# Fitting a minibinder to a cupin domain

How do you grip a site that mixes greasy side chains with histidines and acids? Our target, a cupin domain protein from an unclassified Synechococcus, carries aromatic rings on its strands and many polar groups in its loops. A binder has to cover the nonpolar surface while finding partners for the polar groups it takes out of water.

Here is the target: MHFTNLRDLEEIGVSHNHNIRKKVFIEPNTLQNLIYFSRAVFPPGETAKTHNHSDMAEVFYVSSGCAQVTVNGKDFICREGSCITIEPHENHQLTNTGDQDLILLYLGIQA

And here is our 71-residue starting binder: DSEAYRREALRELRRLLRENRAAIGEDNFRRAMALVDDDDPPGIQSLSPEFTRSEAGRAILKFIVRNLRDA

Computed backbone of the complex, before any changes:
């Protein structure tokens, strides 16, 4: 079994945008096929720039705030309670379009 | 700033790969270094199951997820 509390986790910057902060609840090789389970905080206006993954699918859940998620050039407005999946090779960008912190819970599954 | 942090993280990844070359194996080392040299962190599927089960390999994957792999 694996147990952690958010307050005990190291806060680290996202590599392409250090202003986006993240905490990793579950690291690789803890549960089969789960690459990570994490929480990110996007200050207002911050963007995780377009990219894709060849080796995993992702699930994003909006815990608080509002995100614009662009998938292969198509925009989706994701509010608190919204859930969106990203398949392998899908280009995606996430932006906090609101005026409050955007809080995402997200995970990657080996594909 | 963010670009500087990423360059430092890639530099540390290269160091970890070199220090653990024997433990992760030559094929895994060459594959991982090629991706790092292209400024593209290695995906888990590009590495062997032996890499992912080793102590050194797990430490390197944790480093990648924490510092280099954005959502």
């Amino acid at each position: 079994m694996h147990f952690t509390n958010l307050r005990d986790l190291e806060e680290i910057g996202v590599s392409h945008n250090h202003n986006i902060r993240k905490k990793v609840f579950i690291e690789p090789n803890t549960l089969q096929n789960l690459i990570y389970f994490s929480r990110a905080v996007f200050p207002p206006g911050e963007t995780a720039k377009t990219h894709n993954h060849s080796d995993m699918a992702e699930v994003f859940y909006v815990s608080s705030g509002c995100a614009q998620v662009t998938v292969n050039g198509k925009d989706f407005i994701c509010r608190e309670g919204s859930c969106i999946t990203i398949e392998p090779h899908e280009n995606h960008q996430l932006t906090n379009t609101g005026d409050q912190d955007l809080i995402l819970l997200y995970l990657g599954i080996q594909a | 700033d963010s670009e500087a942090y990423r360059r430092e993280a890639l530099r540390e990844l290269r160091r970890l790969l070199r220090e653990n070359r024997a433990a992760i194996g030559e094929d895994n080392f060459r594959r991982a270094m090629a991706l790092v040299d292209d400024d593209d962190p290695p995906g888990i599927q590009s590495l062997s199951p032996e890499f992912t089960r080793s102590e050194a390999g797990r430490a390197i994957l944790k480093f990648i997820v924490r510092n280099l792999r954005d959502a």

All structures and binding effects here are computed, and none is measured.

At the start, the binder's first helix meets target Ser15, His16 and His18. Its fourth helix lies against target Lys22, Glu27 and Pro28, and its tail reaches target Phe60 and Tyr106. Each variant is built on the best design so far, which we call the reference, and compared with it. Mutations are always in the binder.

## 1. Positions 65, 66, 70 and 71

When you put isoleucine in place of Val65, leucine in place of Arg66, glutamate in place of Asp70 and lysine in place of Ala71, predicted affinity falls. No reliable pose emerges, so we reason from the reference. Leucine cannot reproduce Arg66's salt bridges to target Glu10 and Glu27, and lysine brings charge where alanine touches aromatic rings. Either could hurt.

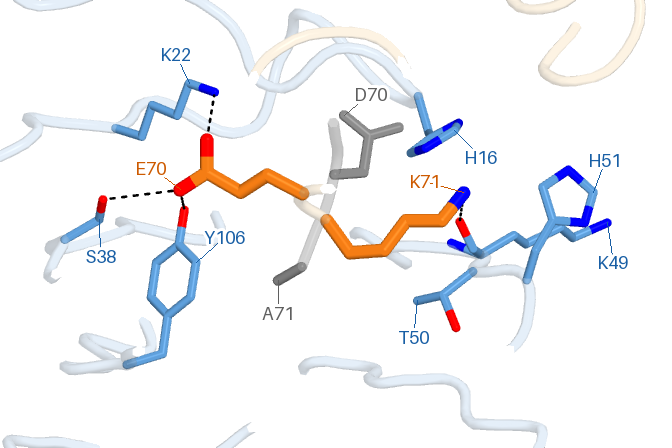
Lysine in place of Ala71 and glutamate in place of Asp70, old side chains gray and new orange, with target His16, His51 and Tyr106 in blue. Only one of the repeated predictions is pictured each time, with dashes for its possible hydrogen bonds; the description keeps to bonds found in a majority of the models.

## 2. Positions 62 and 69

Consider glutamate in place of Lys62 and proline in place of Arg69. Relative to the reference, modelled affinity is lowered. The pose is again uncertain, but the original residues form salt bridges with target Glu27 and Asp55, respectively. Those acids probably miss their positive partners.

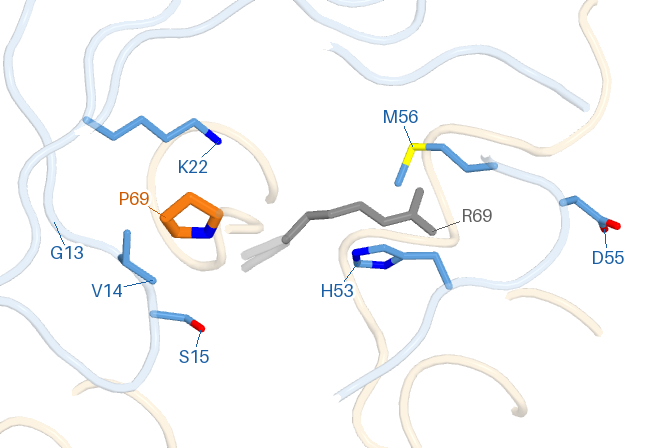
Proline in place of Arg69, with target Ser15, Asp55 and Met56.

## 3. Positions 70 and 71

For the binder in this complex, tyrosine in place of Asp70 with leucine in place of Ala71 is predicted to enhance affinity. Position 70 gives up hydrogen bonds to target Ser15 and His16, and rests against target His16 and His51. Leu71 keeps alanine's contacts with target Phe60 and Tyr106 and adds target Val14, Phe42 and Ala48. Filling that nonpolar pocket is an attractive explanation, though we cannot separate the two mutations. Both enter the reference.

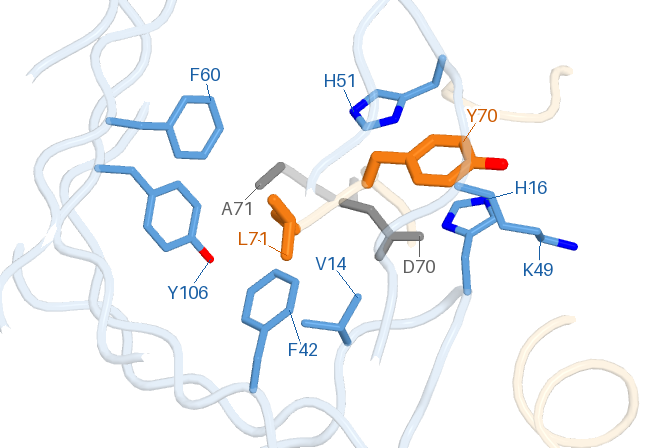
Leucine in place of Ala71 and tyrosine in place of Asp70, with target Val14, His16, Phe42 and His51.

## 4. Position 46

For the variant with lysine in place of Ser46, computed affinity stays about level. Serine only grazes target Gln110, and lysine only grazes target Ser54, so the new charge seems to find no partner. We keep serine.

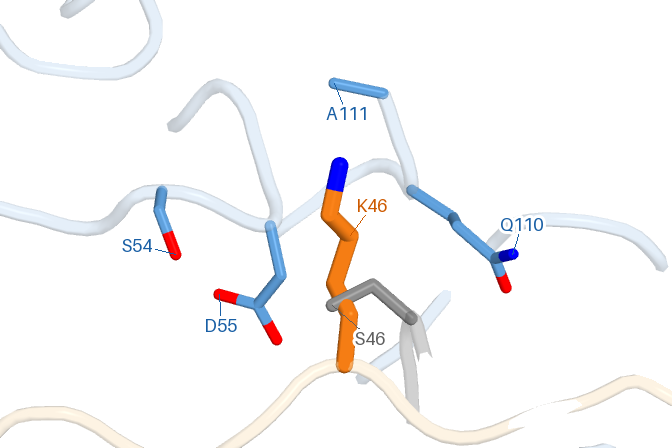
Lysine in place of Ser46, with target Ser54 and Gln110.

## 5. Position 1

What asparagine in place of Asp1 does to predicted binding is strengthen it. Neither residue holds a steady contact with the target, and binder residues 39, 40 and 42 actually lose contacts. A negative charge is gone, but the interface does not explain the gain. Asn1 is carried forward.

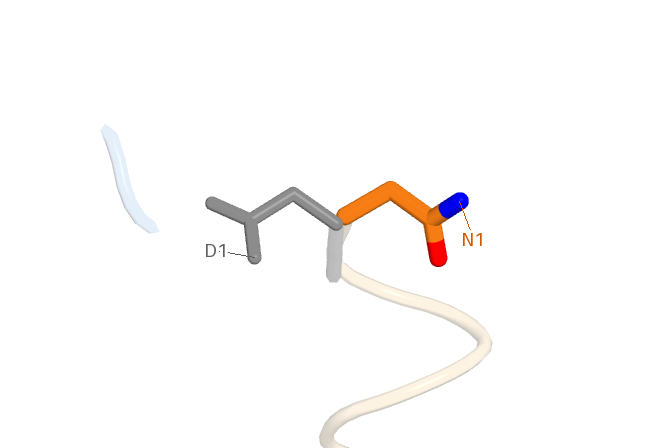
Asparagine in place of Asp1, with no target residue nearby.

## 6. Positions 5, 42, 69 and 70

When you put in histidine in place of Tyr5, arginine in place of Pro42, tyrosine in place of Arg69 and glutamine in place of Tyr70, expected affinity falls. The salt bridge to target Asp55 moves from position 69 to Arg42, while Tyr69 leans on target Ile35, Tyr36 and Met56. His5 loses tyrosine's contact with target Ser15, and Gln70 does not reach target Ala48 or Lys49. Apparently the gains do not repay the losses.

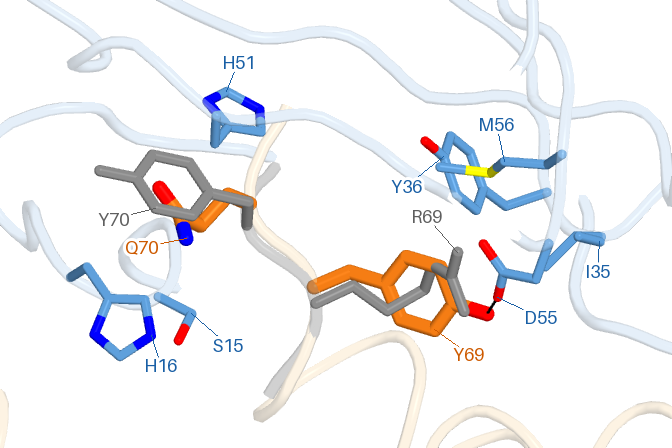
Glutamine in place of Tyr70 and tyrosine in place of Arg69, with target His16, Tyr36 and Asp55.

## 7. Positions 44 and 61

Consider threonine in place of Ile44 and tyrosine in place of Leu61. Predicted affinity is neither clearly raised nor lowered. Thr44, in a loop, gains a backbone hydrogen bond to target Ser54, and Tyr61 sits on target Pro28 as leucine does. The mutations could each be neutral, or they could cancel. The reference stands.

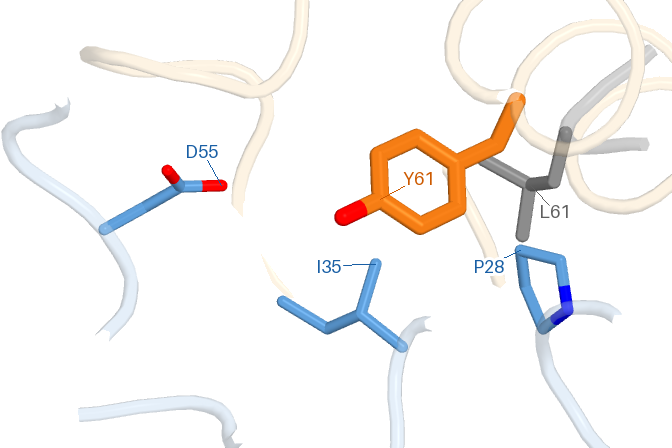
Tyrosine in place of Leu61, with target Pro28, Ile35 and Asp55.

## 8. Positions 58, 65, 67 and 69

Methionine in place of Arg58, tyrosine in place of Val65, glutamate in place of Asn67 and glycine in place of Arg69 together sharply reduce modelled affinity. Positions 58 and 67 keep their neighbours, and Tyr65 even adds target Val24 and Ser38. Gly69, however, loses the salt bridge to target Asp55 and the packing against target Met56. That makes it a plausible suspect, though it is not isolated.

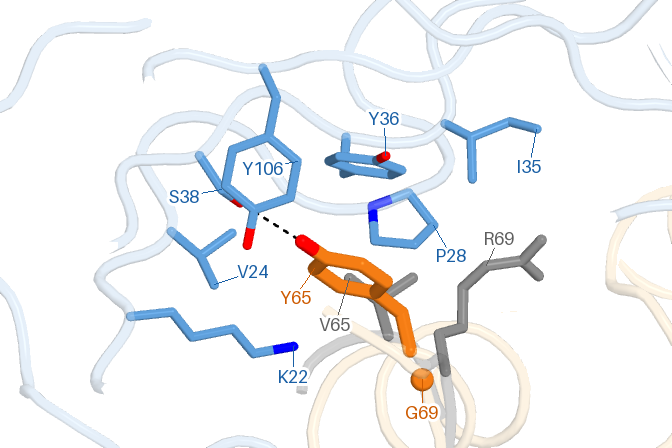
Tyrosine in place of Val65 and glycine in place of Arg69, with target Val24, Pro28, Tyr36 and Ser38.

## 9. Positions 10, 28, 44 and 52

For the variant with arginine in place of Leu10, serine in place of Asn28, threonine in place of Ile44 and glutamine in place of Thr52, predicted affinity rises. Thr44 settles against target Ile35 and Gln110, where isoleucine has no lasting contact. Position 52 trades packing on target Asn29 for a backbone hydrogen bond to it. Arg10 and Ser28 stay off the interface, though they might act through the fold. All four join the reference.

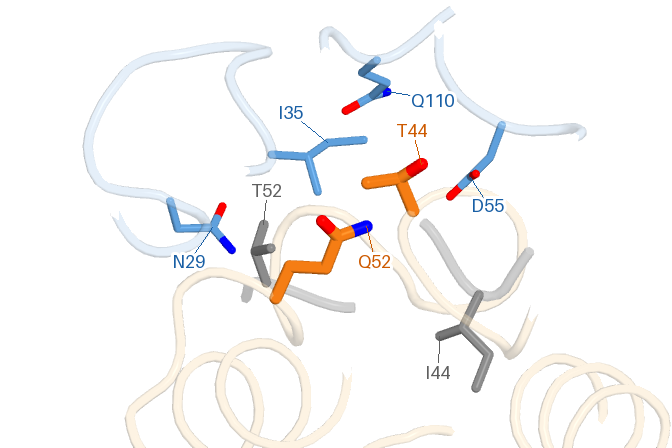
Threonine in place of Ile44 and glutamine in place of Thr52, binders superimposed, with target Asn29, Ile35 and Gln110.

## 10. Position 64

What phenylalanine in place of Ile64 does to computed binding is weaken it greatly. Ile64 has no stable target contact, and the variant cannot be placed with confidence. Perhaps the bulkier ring disturbs how the fourth helix packs within the binder.

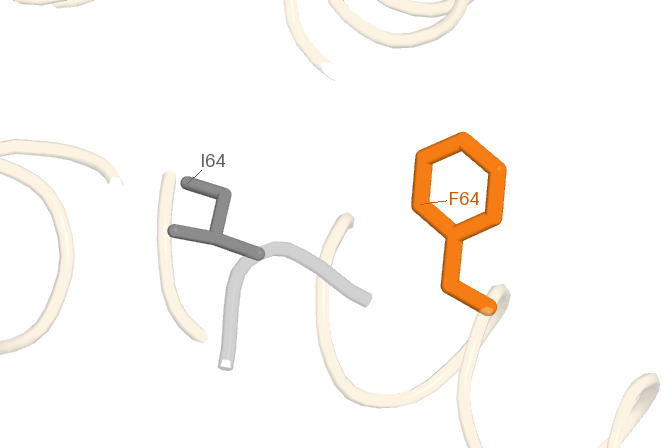
Phenylalanine in place of Ile64, binders superimposed, with no target residue nearby.

## 11. Position 61

When you put tyrosine in place of Leu61 on its own, predicted affinity falls. Both side chains touch target Pro28, so the local contact tells us little. Elsewhere the first helix gains hydrogen bonds, while binder Asp40 leaves target His53 and binder Gln52 loses its bond to target Asn29. The larger ring may shift how the binder sits.

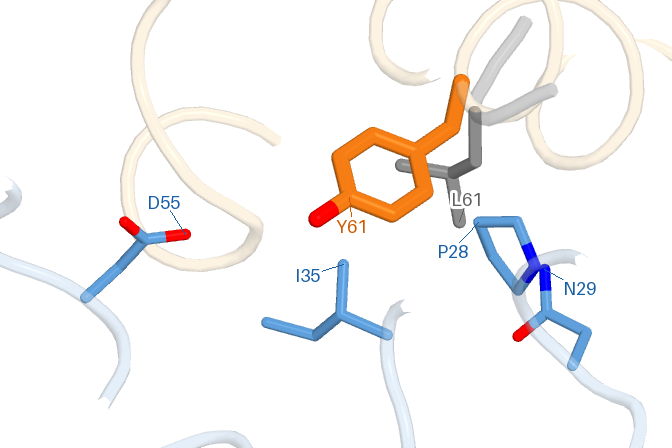
Tyrosine in place of Leu61, with target Pro28 and Asn29.

## 12. Positions 41 and 47

Consider alanine in place of Pro41 and glycine in place of Leu47. Expected affinity is lowered a great deal. Neither loop position steadily touches the target, before or after, yet binder Arg69 comes away from target Met56. Both mutations allow more backbone freedom, so a loosened loop is a reasonable guess.

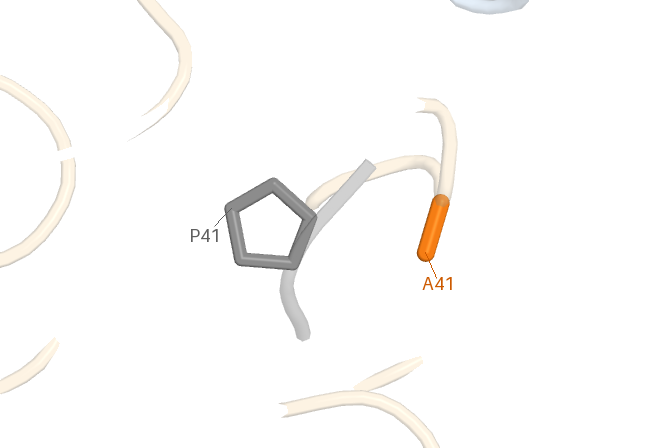
Alanine in place of Pro41, binders superimposed, with no target residue nearby.

## 13. Positions 47 and 61

For this complex, glycine in place of Leu47 with tyrosine in place of Leu61 is predicted to reduce affinity. Position 47 remains off the interface and position 61 remains on target Pro28. Despite new hydrogen bonds elsewhere, binder Asp40 and Gln45 lose their packing on target His53 and Asp55, which may again reflect a disturbed loop.

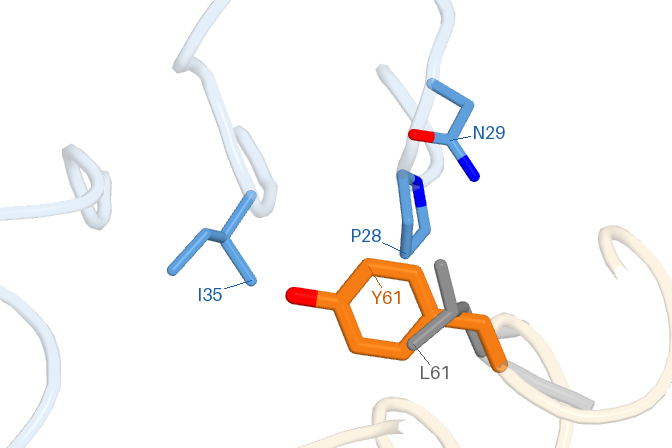
Tyrosine in place of Leu61, with target Pro28, Asn29 and Ile35.

## 14. Positions 2, 61, 66 and 67

With valine in place of Ser2, phenylalanine in place of Leu61, glutamine in place of Arg66 and glutamate in place of Asn67, modelled affinity falls steeply. We have no trustworthy pose to inspect. Still, glutamine cannot form Arg66's salt bridges to target Glu10 and Glu27, and position 61 again carries a ring. Both may contribute.

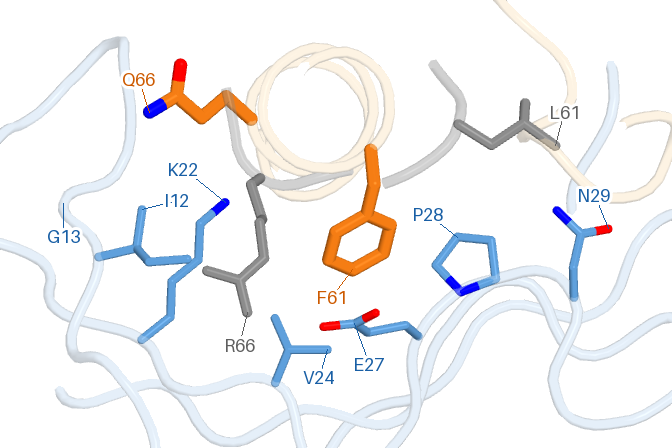
Glutamine in place of Arg66 and phenylalanine in place of Leu61, with target Ile12, Glu27 and Pro28.

## 15. Positions 44, 45, 70 and 71

Take isoleucine in place of Thr44, histidine in place of Gln45, aspartate in place of Tyr70 and alanine in place of Leu71. What they do to predicted binding is weaken it severely. Ile44 lets go of target Ile35 and Gln110, and Ala71 falls short of target Val14, Phe42 and Ala48. His45 hydrogen-bonds to target Asp55, and Asp70 to target Ser15 and His16. Such bonds compete with water, and here they seem a poor exchange for packing.

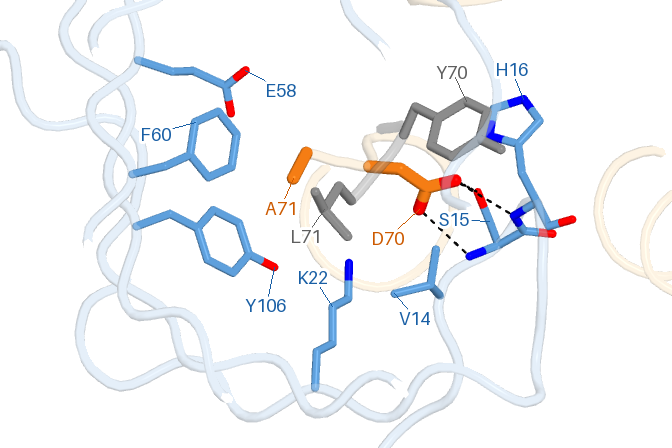
Alanine in place of Leu71 and aspartate in place of Tyr70, with target Val14, Ser15, His16 and Phe60.

## 16. Position 42

When you put alanine in place of Pro42, computed affinity rises. Alanine rests against target Asp55, which proline does not steadily reach in this reference. Binder Ser2 and Arg6 also gain hydrogen bonds to the target loop around His16. Removing proline's ring may let the binder seat itself more comfortably. We keep Ala42.

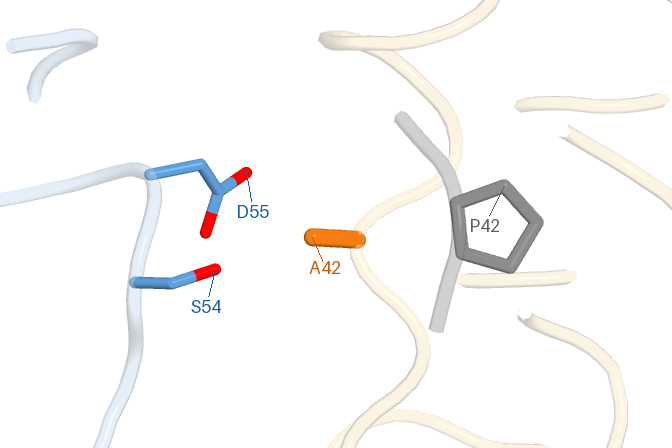
Alanine in place of Pro42, with target Ser54 and Asp55.

## 17. Position 47

Consider glycine in place of Leu47, now alone. Relative to the reference, predicted affinity is lowered. Neither residue engages the target, but binder Gln45 slips off target Asp55, and binder Ser2 and Arg69 lose hydrogen bonds to target His18 and His53. All three Gly47 variants fare worse, suggesting that leucine supports the loop's shape.

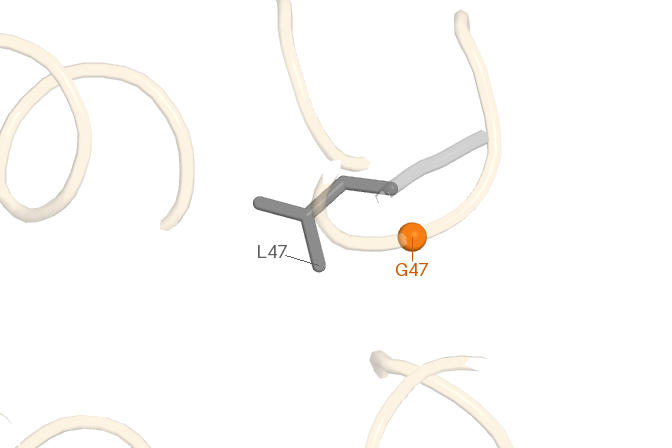
Glycine in place of Leu47, with no target residue nearby.

## 18. Positions 65 and 70

For the modelled complex, leucine in place of Val65 with serine in place of Tyr70 is an affinity-enhancing change. Leu65 keeps target Pro28 and Tyr36 and extends to target Val24. Ser70 retains target His16 and His51 but releases target Ala48 and Lys49. Next door, Leu71 also leaves target Ala48, while its backbone gains hydrogen bonds to target His51, His53 and His92. Fuller helix packing, a resettled tail or both could be responsible. The pair enters the reference.

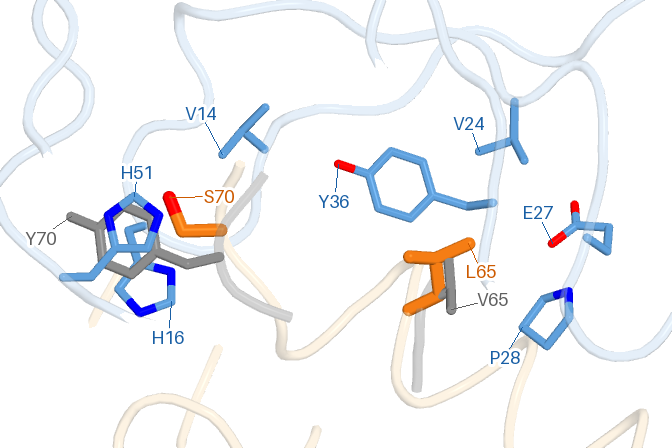
Leucine in place of Val65 and serine in place of Tyr70, with target His16, Val24, Pro28 and His51.

## 19. Positions 5, 53, 68 and 71

For the variant with lysine in place of Tyr5, methionine in place of Arg53, phenylalanine in place of Leu68 and alanine in place of Leu71, expected affinity falls sharply. Lys5 still meets target His18, Met53 settles on target Asn29, and Phe68 merely brushes target Ser15. Ala71 loses packing on target Val14 and Phe60 and hydrogen bonds to target His53 and His92. An underfilled pocket seems the likeliest cause, though the other mutations may share the blame.

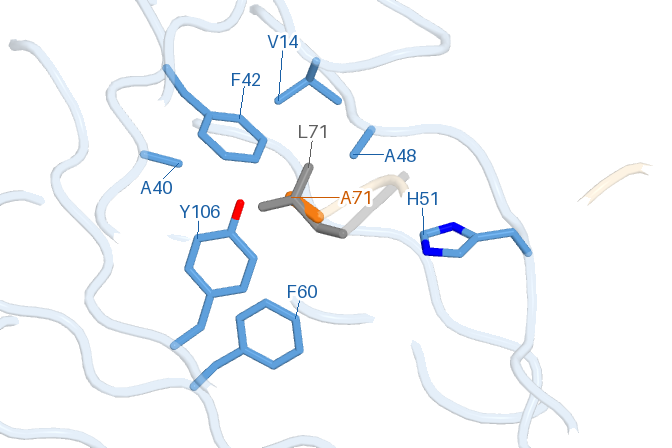
Alanine in place of Leu71, with target Val14, Phe42, Phe60 and Tyr106.

## What this target wants

The best design is variant 18, with a confidently modelled interface and far better predicted binding than the start. It carries Asn1, Arg10, Ser28, Ala42, Thr44, Gln52, Leu65, Ser70 and Leu71.

Here is its sequence: NSEAYRREARRELRRLLRENRAAIGEDSFRRAMALVDDDDPAGTQSLSPEFQRSEAGRAILKFILRNLRSL

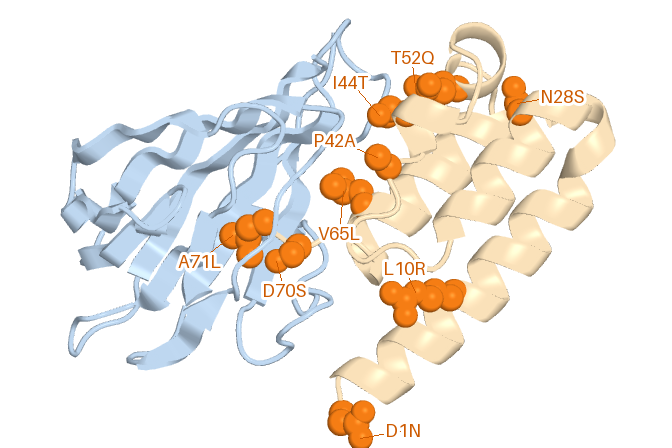
The final complex, target pale blue and binder pale orange, with side chains that differ from the start as orange spheres.

The predictions favor leucine at binder position 71, in the pocket of target Val14, Phe42, Phe60 and Tyr106, with its backbone bonded to the nearby histidines. A small serine suffices at 70. On the fourth helix they favor leucines at 61 and 65, covering the patch around target Pro28. They also favor positive side chains facing the acids: Lys62 by target Glu27, Arg66 with target Glu10 and Glu27, and Arg69 with target Asp55. Except at position 61, these preferences are inferred from combined mutations.

In the binder loop beside target Ser54 and Asp55, the predictions favor alanine at 42 and, less certainly, threonine at 44. They argue against shrinking Leu71, removing those positive charges, or placing aromatic rings at 61 or 64. They also argue against glycine at 47, where leucine appears to support the interface without touching the target.